# Substitutions in a nanobody against an archaeal KEOPS subunit

The starting design was a 122-residue nanobody that sat across two helices of its target, a KEOPS complex subunit from a Candidatus Bathyarchaeota archaeon. Nothing was measured in a lab, so every structure and outcome here is a computed prediction.

Target sequence: MGWLVRGLERATLKLKYPSRRIAEAIALAITPDNEKAPPGLRIETQIENSNLIASVYCERGLDSLTATLDDLLACIQAAERVLSATQHAQKASQL

Starting nanobody: QVQLQESGGGLVQPGGSLTLSCAASGYTISGWIVGWFRQAPGKENEGVAAISPNGNVTTYADSVKGRFTISRDNAKDTVYLRMNSLKPEDTAIYYCASVRYGLSRSRRLEYWGQGTQVTVSS

In silico complex, binder last:
Amino acid sequence: MGWLVRGLERATLKLKYPSRRIAEAIALAITPDNEKAPPGLRIETQIENSNLIASVYCERGLDSLTATLDDLLACIQAAERVLSATQHAQKASQL
Amino acid sequence: QVQLQESGGGLVQPGGSLTLSCAASGYTISGWIVGWFRQAPGKENEGVAAISPNGNVTTYADSVKGRFTISRDNAKDTVYLRMNSLKPEDTAIYYCASVRYGLSRSRRLEYWGQGTQVTVSS
Repeated sequence: MGWLVRGLERATLKLKYPSRRIAEAIALAITPDNEKAPPGLRIETQIENSNLIASVYCERGLDSLTATLDDLLACIQAAERVLSATQHAQKASQL
Repeated sequence: QVQLQESGGGLVQPGGSLTLSCAASGYTISGWIVGWFRQAPGKENEGVAAISPNGNVTTYADSVKGRFTISRDNAKDTVYLRMNSLKPEDTAIYYCASVRYGLSRSRRLEYWGQGTQVTVSS
């Protein structure tokens, strides 16, 4: 596969949450300081209703994009566990 | 160099109060989700309370709602758990944890404290 980086690669994640405030809390934890990011890598987040939209912009090749997505998803899961653990305890009583 | 440290645990009578602190060193805790968790003997770790990076969102387990309050002072890199109306079933080791995504050397950042014992006993 020819994978010379000639332009911007982009990946977008859309995550649904129980409320807008929860989505905003996750967004705050996963939106890095892009001024300290490696050159050619930027992450932006938006909130749409109760959805978090995370976009990764990468000029560093597909391997770098993939690694960034993996790390970002792992962090999202950790943030959800921390913030939602108390909510999951409440929801677990419904099961 | 980088660590979370809980403090403020101890022995207290039922109905009493304690305030736990979770102090970050080696990093700035603003921008991080922080949660308090507890583990009682013979039980699984359970979430108690959590707070968003700017403090605008707080969540609580049903068992502590109305009695516990989580707060943060980002200027002091510290998160607090004020526990009122303590009950024997609140007896546990209390841990704090912080989570954030970073693009530097460590992309997923998750730190846990060592824990502080809270004992509620007559």

Residues are numbered sequentially along each chain, not by an antibody scheme. The nanobody's I33 in CDR1, F37 in the framework and A50 in CDR2 gathered around target V82, while other CDR2 residues followed the helix bearing target R21, A25 and L28. In CDR3, Y101 lay among target I30, P32, I43, D71, L72 and C75, with a backbone hydrogen bond to target A29. Each mutant was built on, and compared with, the best design so far, called the baseline.

## G31S

G31S in CDR1 was expected to reduce affinity. Serine, like glycine, only grazed target L28 and A29, while binder Y101 lost its contact with target P32. The local contacts offered little explanation.

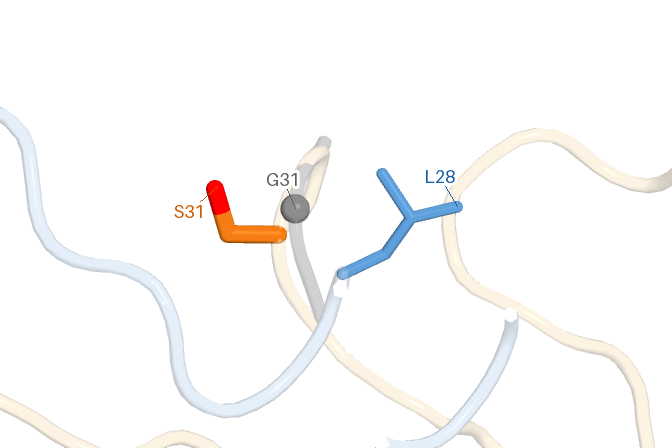
G31S near target L28, with the old side chain in gray, the new one in orange and target residues in blue. Throughout, dashed lines are the polar contacts of just the one model drawn; some don't hold up in repeat predictions, and the text doesn't count them.

## Y101L + L103G

Y101L + L103G, both in CDR3, gave a predicted loss. L101 kept the backbone bond to target A29 but no longer reached P32, I43 or D71. G103 gave up the leucine's packing against target P32, A37, L41 and I43. Together they probably left this largely nonpolar surface underfilled, though their shares could not be separated.

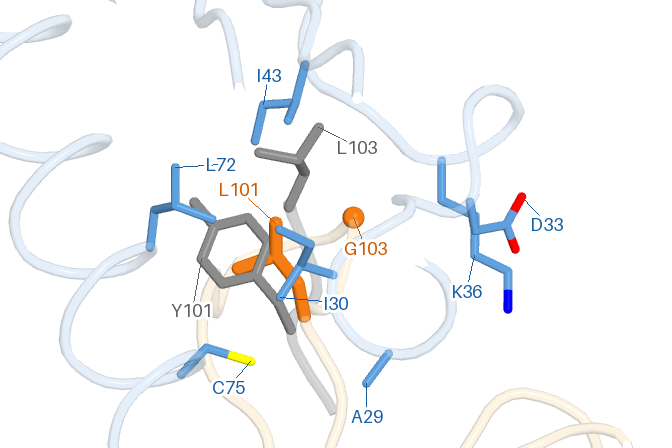
Y101L + L103G with target A29, I30, D33, K36, I43, L72 and C75.

## E110D

E110D in CDR3 was predicted to be tolerated, with little net change, and the baseline stayed. The shorter acid lost the salt bridge to target R81. Other contacts came and went, including a new hydrogen bond from binder R100 to the target T31 backbone, so the bridge was either minor or compensated for.

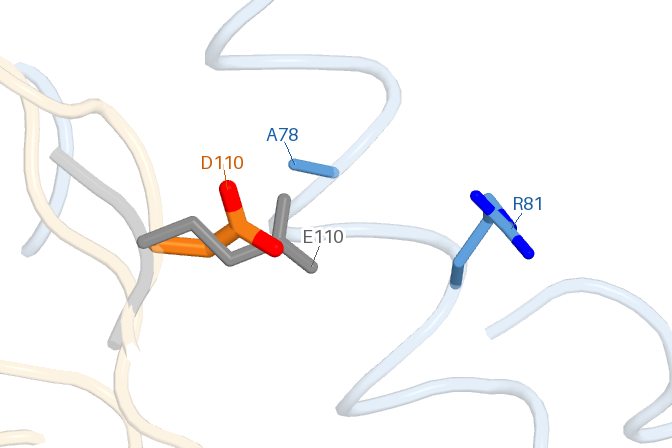
E110D beside target A78 and R81.

## R100A + Y101W

R100A + Y101W made binding less likely, by the model. A100 lost the arginine's contact with target A29. W101 touched the same residues as tyrosine but lacked the backbone bond to A29, and binder R107 parted from target T68 and D71. The larger ring may have displaced CDR3, or the loop may have needed R100.

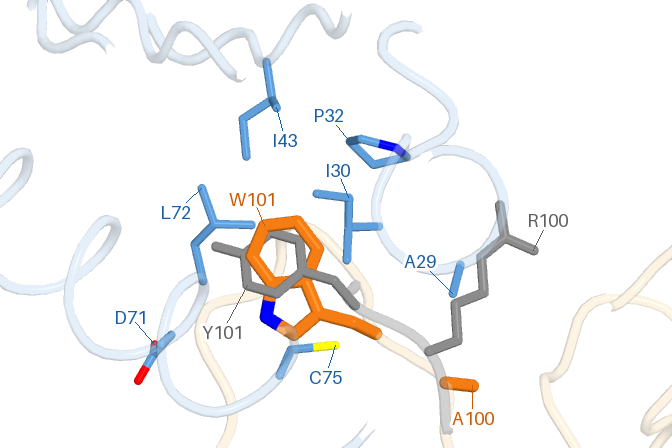
R100A + Y101W with target A29, I30, P32, I43, D71, L72 and C75.

## S106F

S106F in CDR3 was expected to enhance affinity and became the baseline. Serine had made no stable contact, whereas phenylalanine lay against target P32, A37, P38, L41, I43 and T68. Covering this mostly hydrophobic patch of loop and strand apparently outweighed small losses nearby, including binder R107's hydrogen bond to T68.

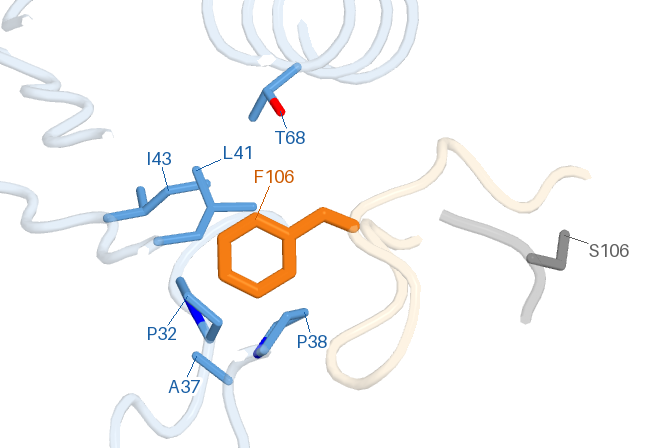
S106F, with the old binder laid onto the new pose, among target P32, A37, P38, L41, I43 and T68.

## Y101I + F106V

Y101I + F106V produced a large predicted loss. I101 kept the backbone bond and touched target P32, but lost I43, D71 and L72. V106 retained only target I43 and T68. Both replacements were hydrophobic, which suggested that these shorter, branched side chains lacked the reach of the rings.

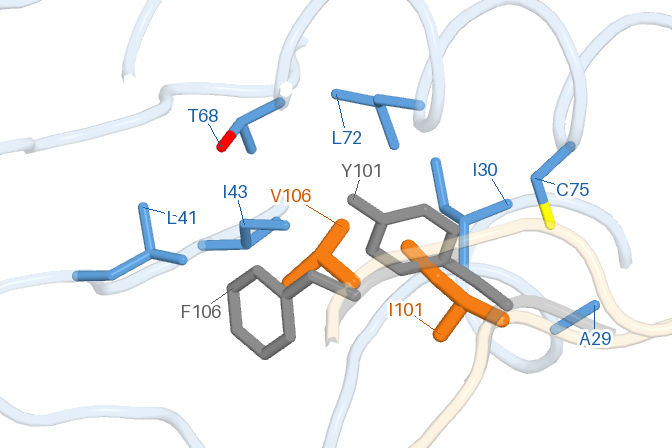
Y101I + F106V with target A29, I30, L41, I43, T68, L72 and C75.

## I33L

With I33L, the nanobody was predicted to bind more tightly, and the substitution was carried forward. Leucine stayed against target A79, V82 and L83 but left I26 and A29. Those losses did not explain the gain, though leucine's shape may have suited the helix face better.

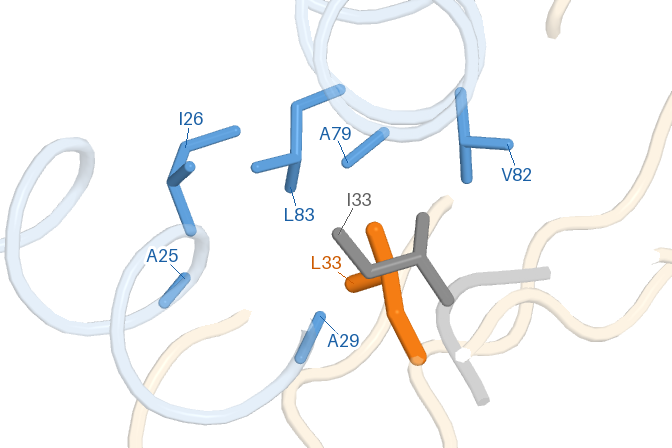
I33L among target A25, I26, A29, A79, V82 and L83.

## P53L + S104P

P53L + S104P was predicted to be severely damaging, and the mutant could not be placed reliably on the target. In CDR2, P53 had rested against target L28 and A29, while S104 in CDR3 had only brushed target K36. Leucine may have crowded the helix, or the new proline may have distorted CDR3.

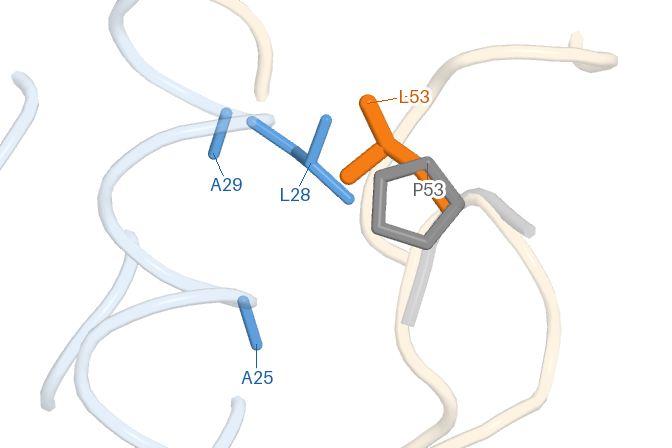
P53L beside target A25, L28 and A29.

## G31P + R108H

G31P + R108H left predicted affinity about the same and was not kept. P31 remained at the fringe, near target L28 and A29. In CDR3, H108 preserved the arginine's contacts with target A74 and C75 and removed a positive charge close to target R81, with no evident net benefit.

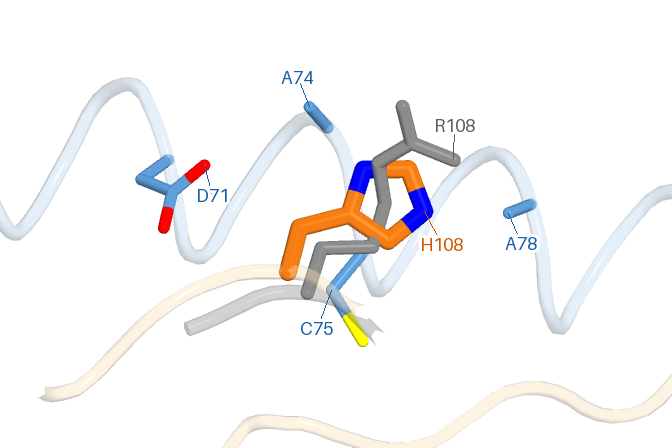
R108H with target D71, A74, C75 and A78.

## A50L + T58Y

A50L + T58Y, both in CDR2, was far less likely to bind, by the model, and no convincing binding arrangement emerged. A50 had fitted against target V82 and L83, while T58 had made no lasting contact. Crowding at position 50 was plausible, but the tyrosine could also have contributed.

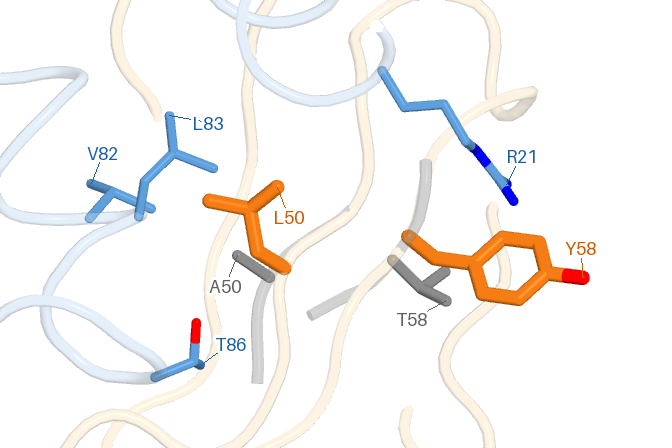
A50L + T58Y with target R21, V82, L83 and T86.

## L33R

L33R was expected to reduce affinity sharply, leaving the nanobody's placement uncertain. Leucine had nestled against target A79, V82 and L83. A long, charged side chain would probably be costly to bury among these nonpolar residues.

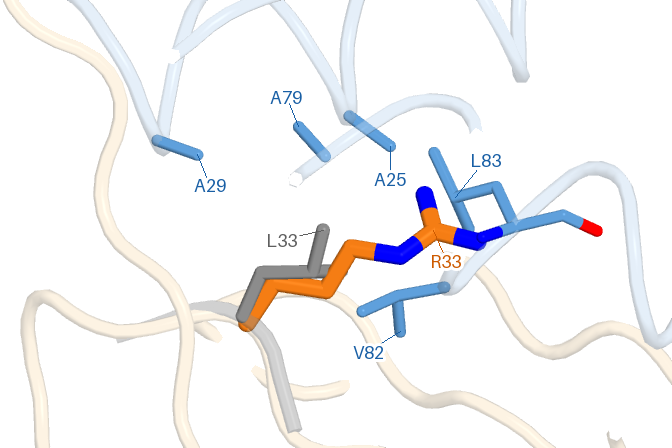
L33R, laid onto the earlier design's pose, with target A25, A29, A79, V82 and L83.

## G35P

The G35P mutant, altered in CDR1, was predicted to bind more weakly. Proline pressed against target V82, which glycine had scarcely reached, and the nanobody shifted. Binder V57 and Y101 found new contacts, but F37 and A50 lost target V82, and V99 lost target A78. The added ring seemed to push its neighbors off the helix.

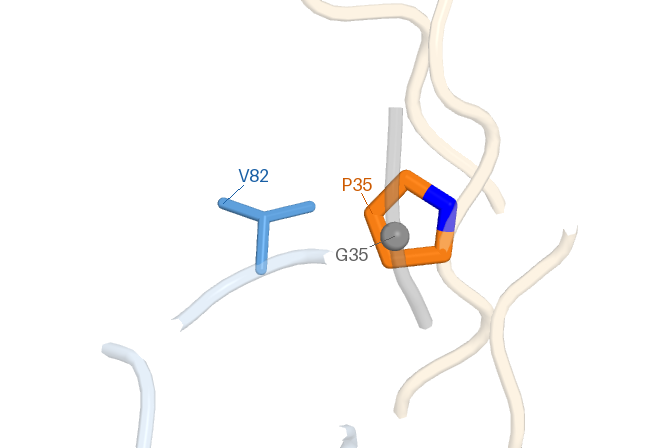
G35P next to target V82.

## P53G + Y101F

P53G + Y101F brought a predicted gain and became the baseline. F101 kept all the tyrosine's contacts, including the backbone bond, so the hydroxyl appeared dispensable. G53 traded packing against target L28 and A29 for a faint touch on L28, and binder R100 gained contact with A29. Neither substitution could be credited alone.

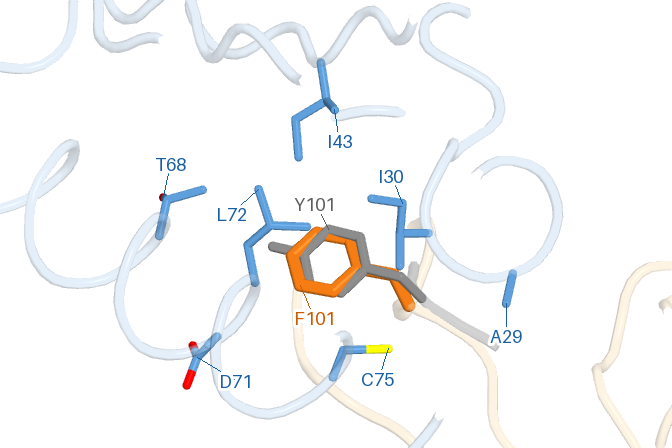
Y101F among target A29, I30, I43, T68, D71, L72 and C75.

## L33R + R105L

A large predicted loss followed L33R + R105L, with no dependable placement on the target. R105 in CDR3 had only skimmed target P38, whereas L33 had held target A79, V82 and L83. Since L33R alone had behaved similarly, it was the likely cause.

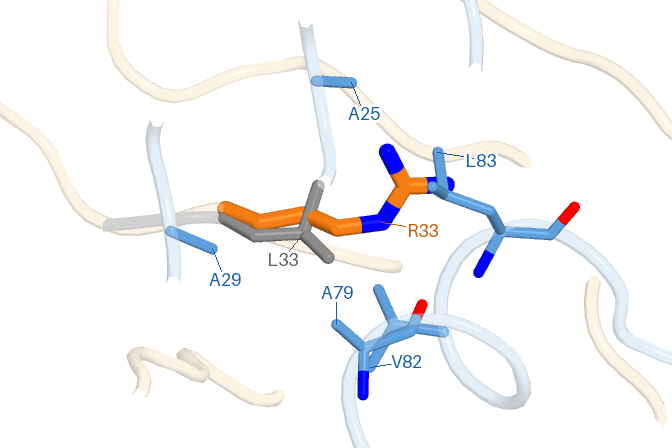
L33R, laid onto the earlier design's pose, near target A25, A29, A79, V82 and L83.

## T58E + L103G

T58E + L103G was predicted to be advantageous, and both were kept. E58 made a backbone hydrogen bond to target R21, which threonine had only grazed, and its negative charge may also have suited that arginine. G103 gave up contacts with target P32 and D33. The leucine may have become expendable once F106 covered its original patch, but the pair was not separated.

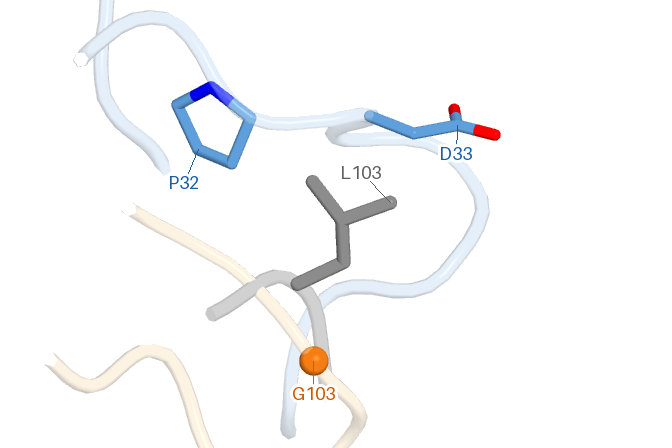
L103G beside target P32 and D33.

## A50L + V57Q

A50L + V57Q was predicted to bind much more weakly. L50 still touched target V82 and L83, and Q57 in CDR2 kept target R21 and A25 while adding a hydrogen bond to E24. However, binder L33 lost target L83. Crowding by L50 would fit both mutants that carried it, although it was never tested alone.

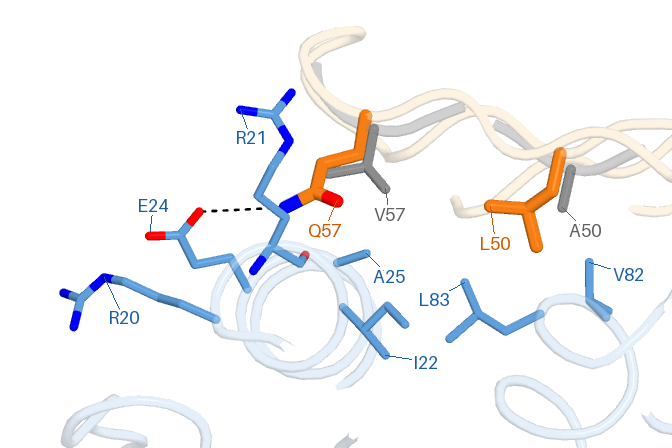
A50L + V57Q with target R20, R21, I22, E24, A25, V82 and L83.

## The resulting design

The best design combined I33L + P53G + T58E + Y101F + L103G + S106F. It was far more likely to bind than the starting design, by the model, and its interface was predicted with confidence.

Final nanobody: QVQLQESGGGLVQPGGSLTLSCAASGYTISGWLVGWFRQAPGKENEGVAAISGNGNVETYADSVKGRFTISRDNAKDTVYLRMNSLKPEDTAIYYCASVRFGGSRFRRLEYWGQGTQVTVSS

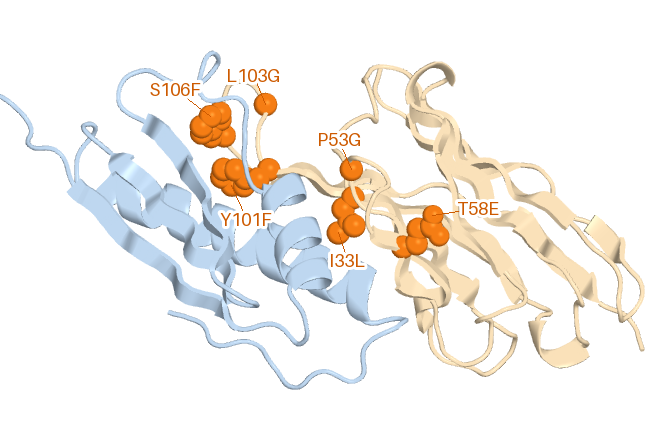
The whole final complex, with the target in pale blue, the binder in pale orange and side chains that differ from the start as orange spheres.

## What this target wants from a binder

The predictions favored aromatic rings at two CDR3 positions. Phenylalanine at binder 101 filled the site around target I30, I43, L72 and C75 while keeping the backbone bond to A29, and phenylalanine at 106 covered target P32, A37, P38, L41 and I43. Mutants with aliphatic replacements, or tryptophan at 101, fared worse, though each carried a second substitution.

Around target A79, V82 and L83, the predictions favored a close nonpolar fit, with leucine at binder 33 and small residues at 35 and 50. They argued against arginine at 33, proline at 35 and, less certainly, leucine at 50.

Polar contacts lined the edges of the final model: binder E58 with target R21, T59 with target T86, and R107 with target D71. The predictions were more forgiving near target R81, where losing a salt bridge changed little. Overall, they favored covering the hydrophobic patches without disturbing how the nanobody sat on the helices.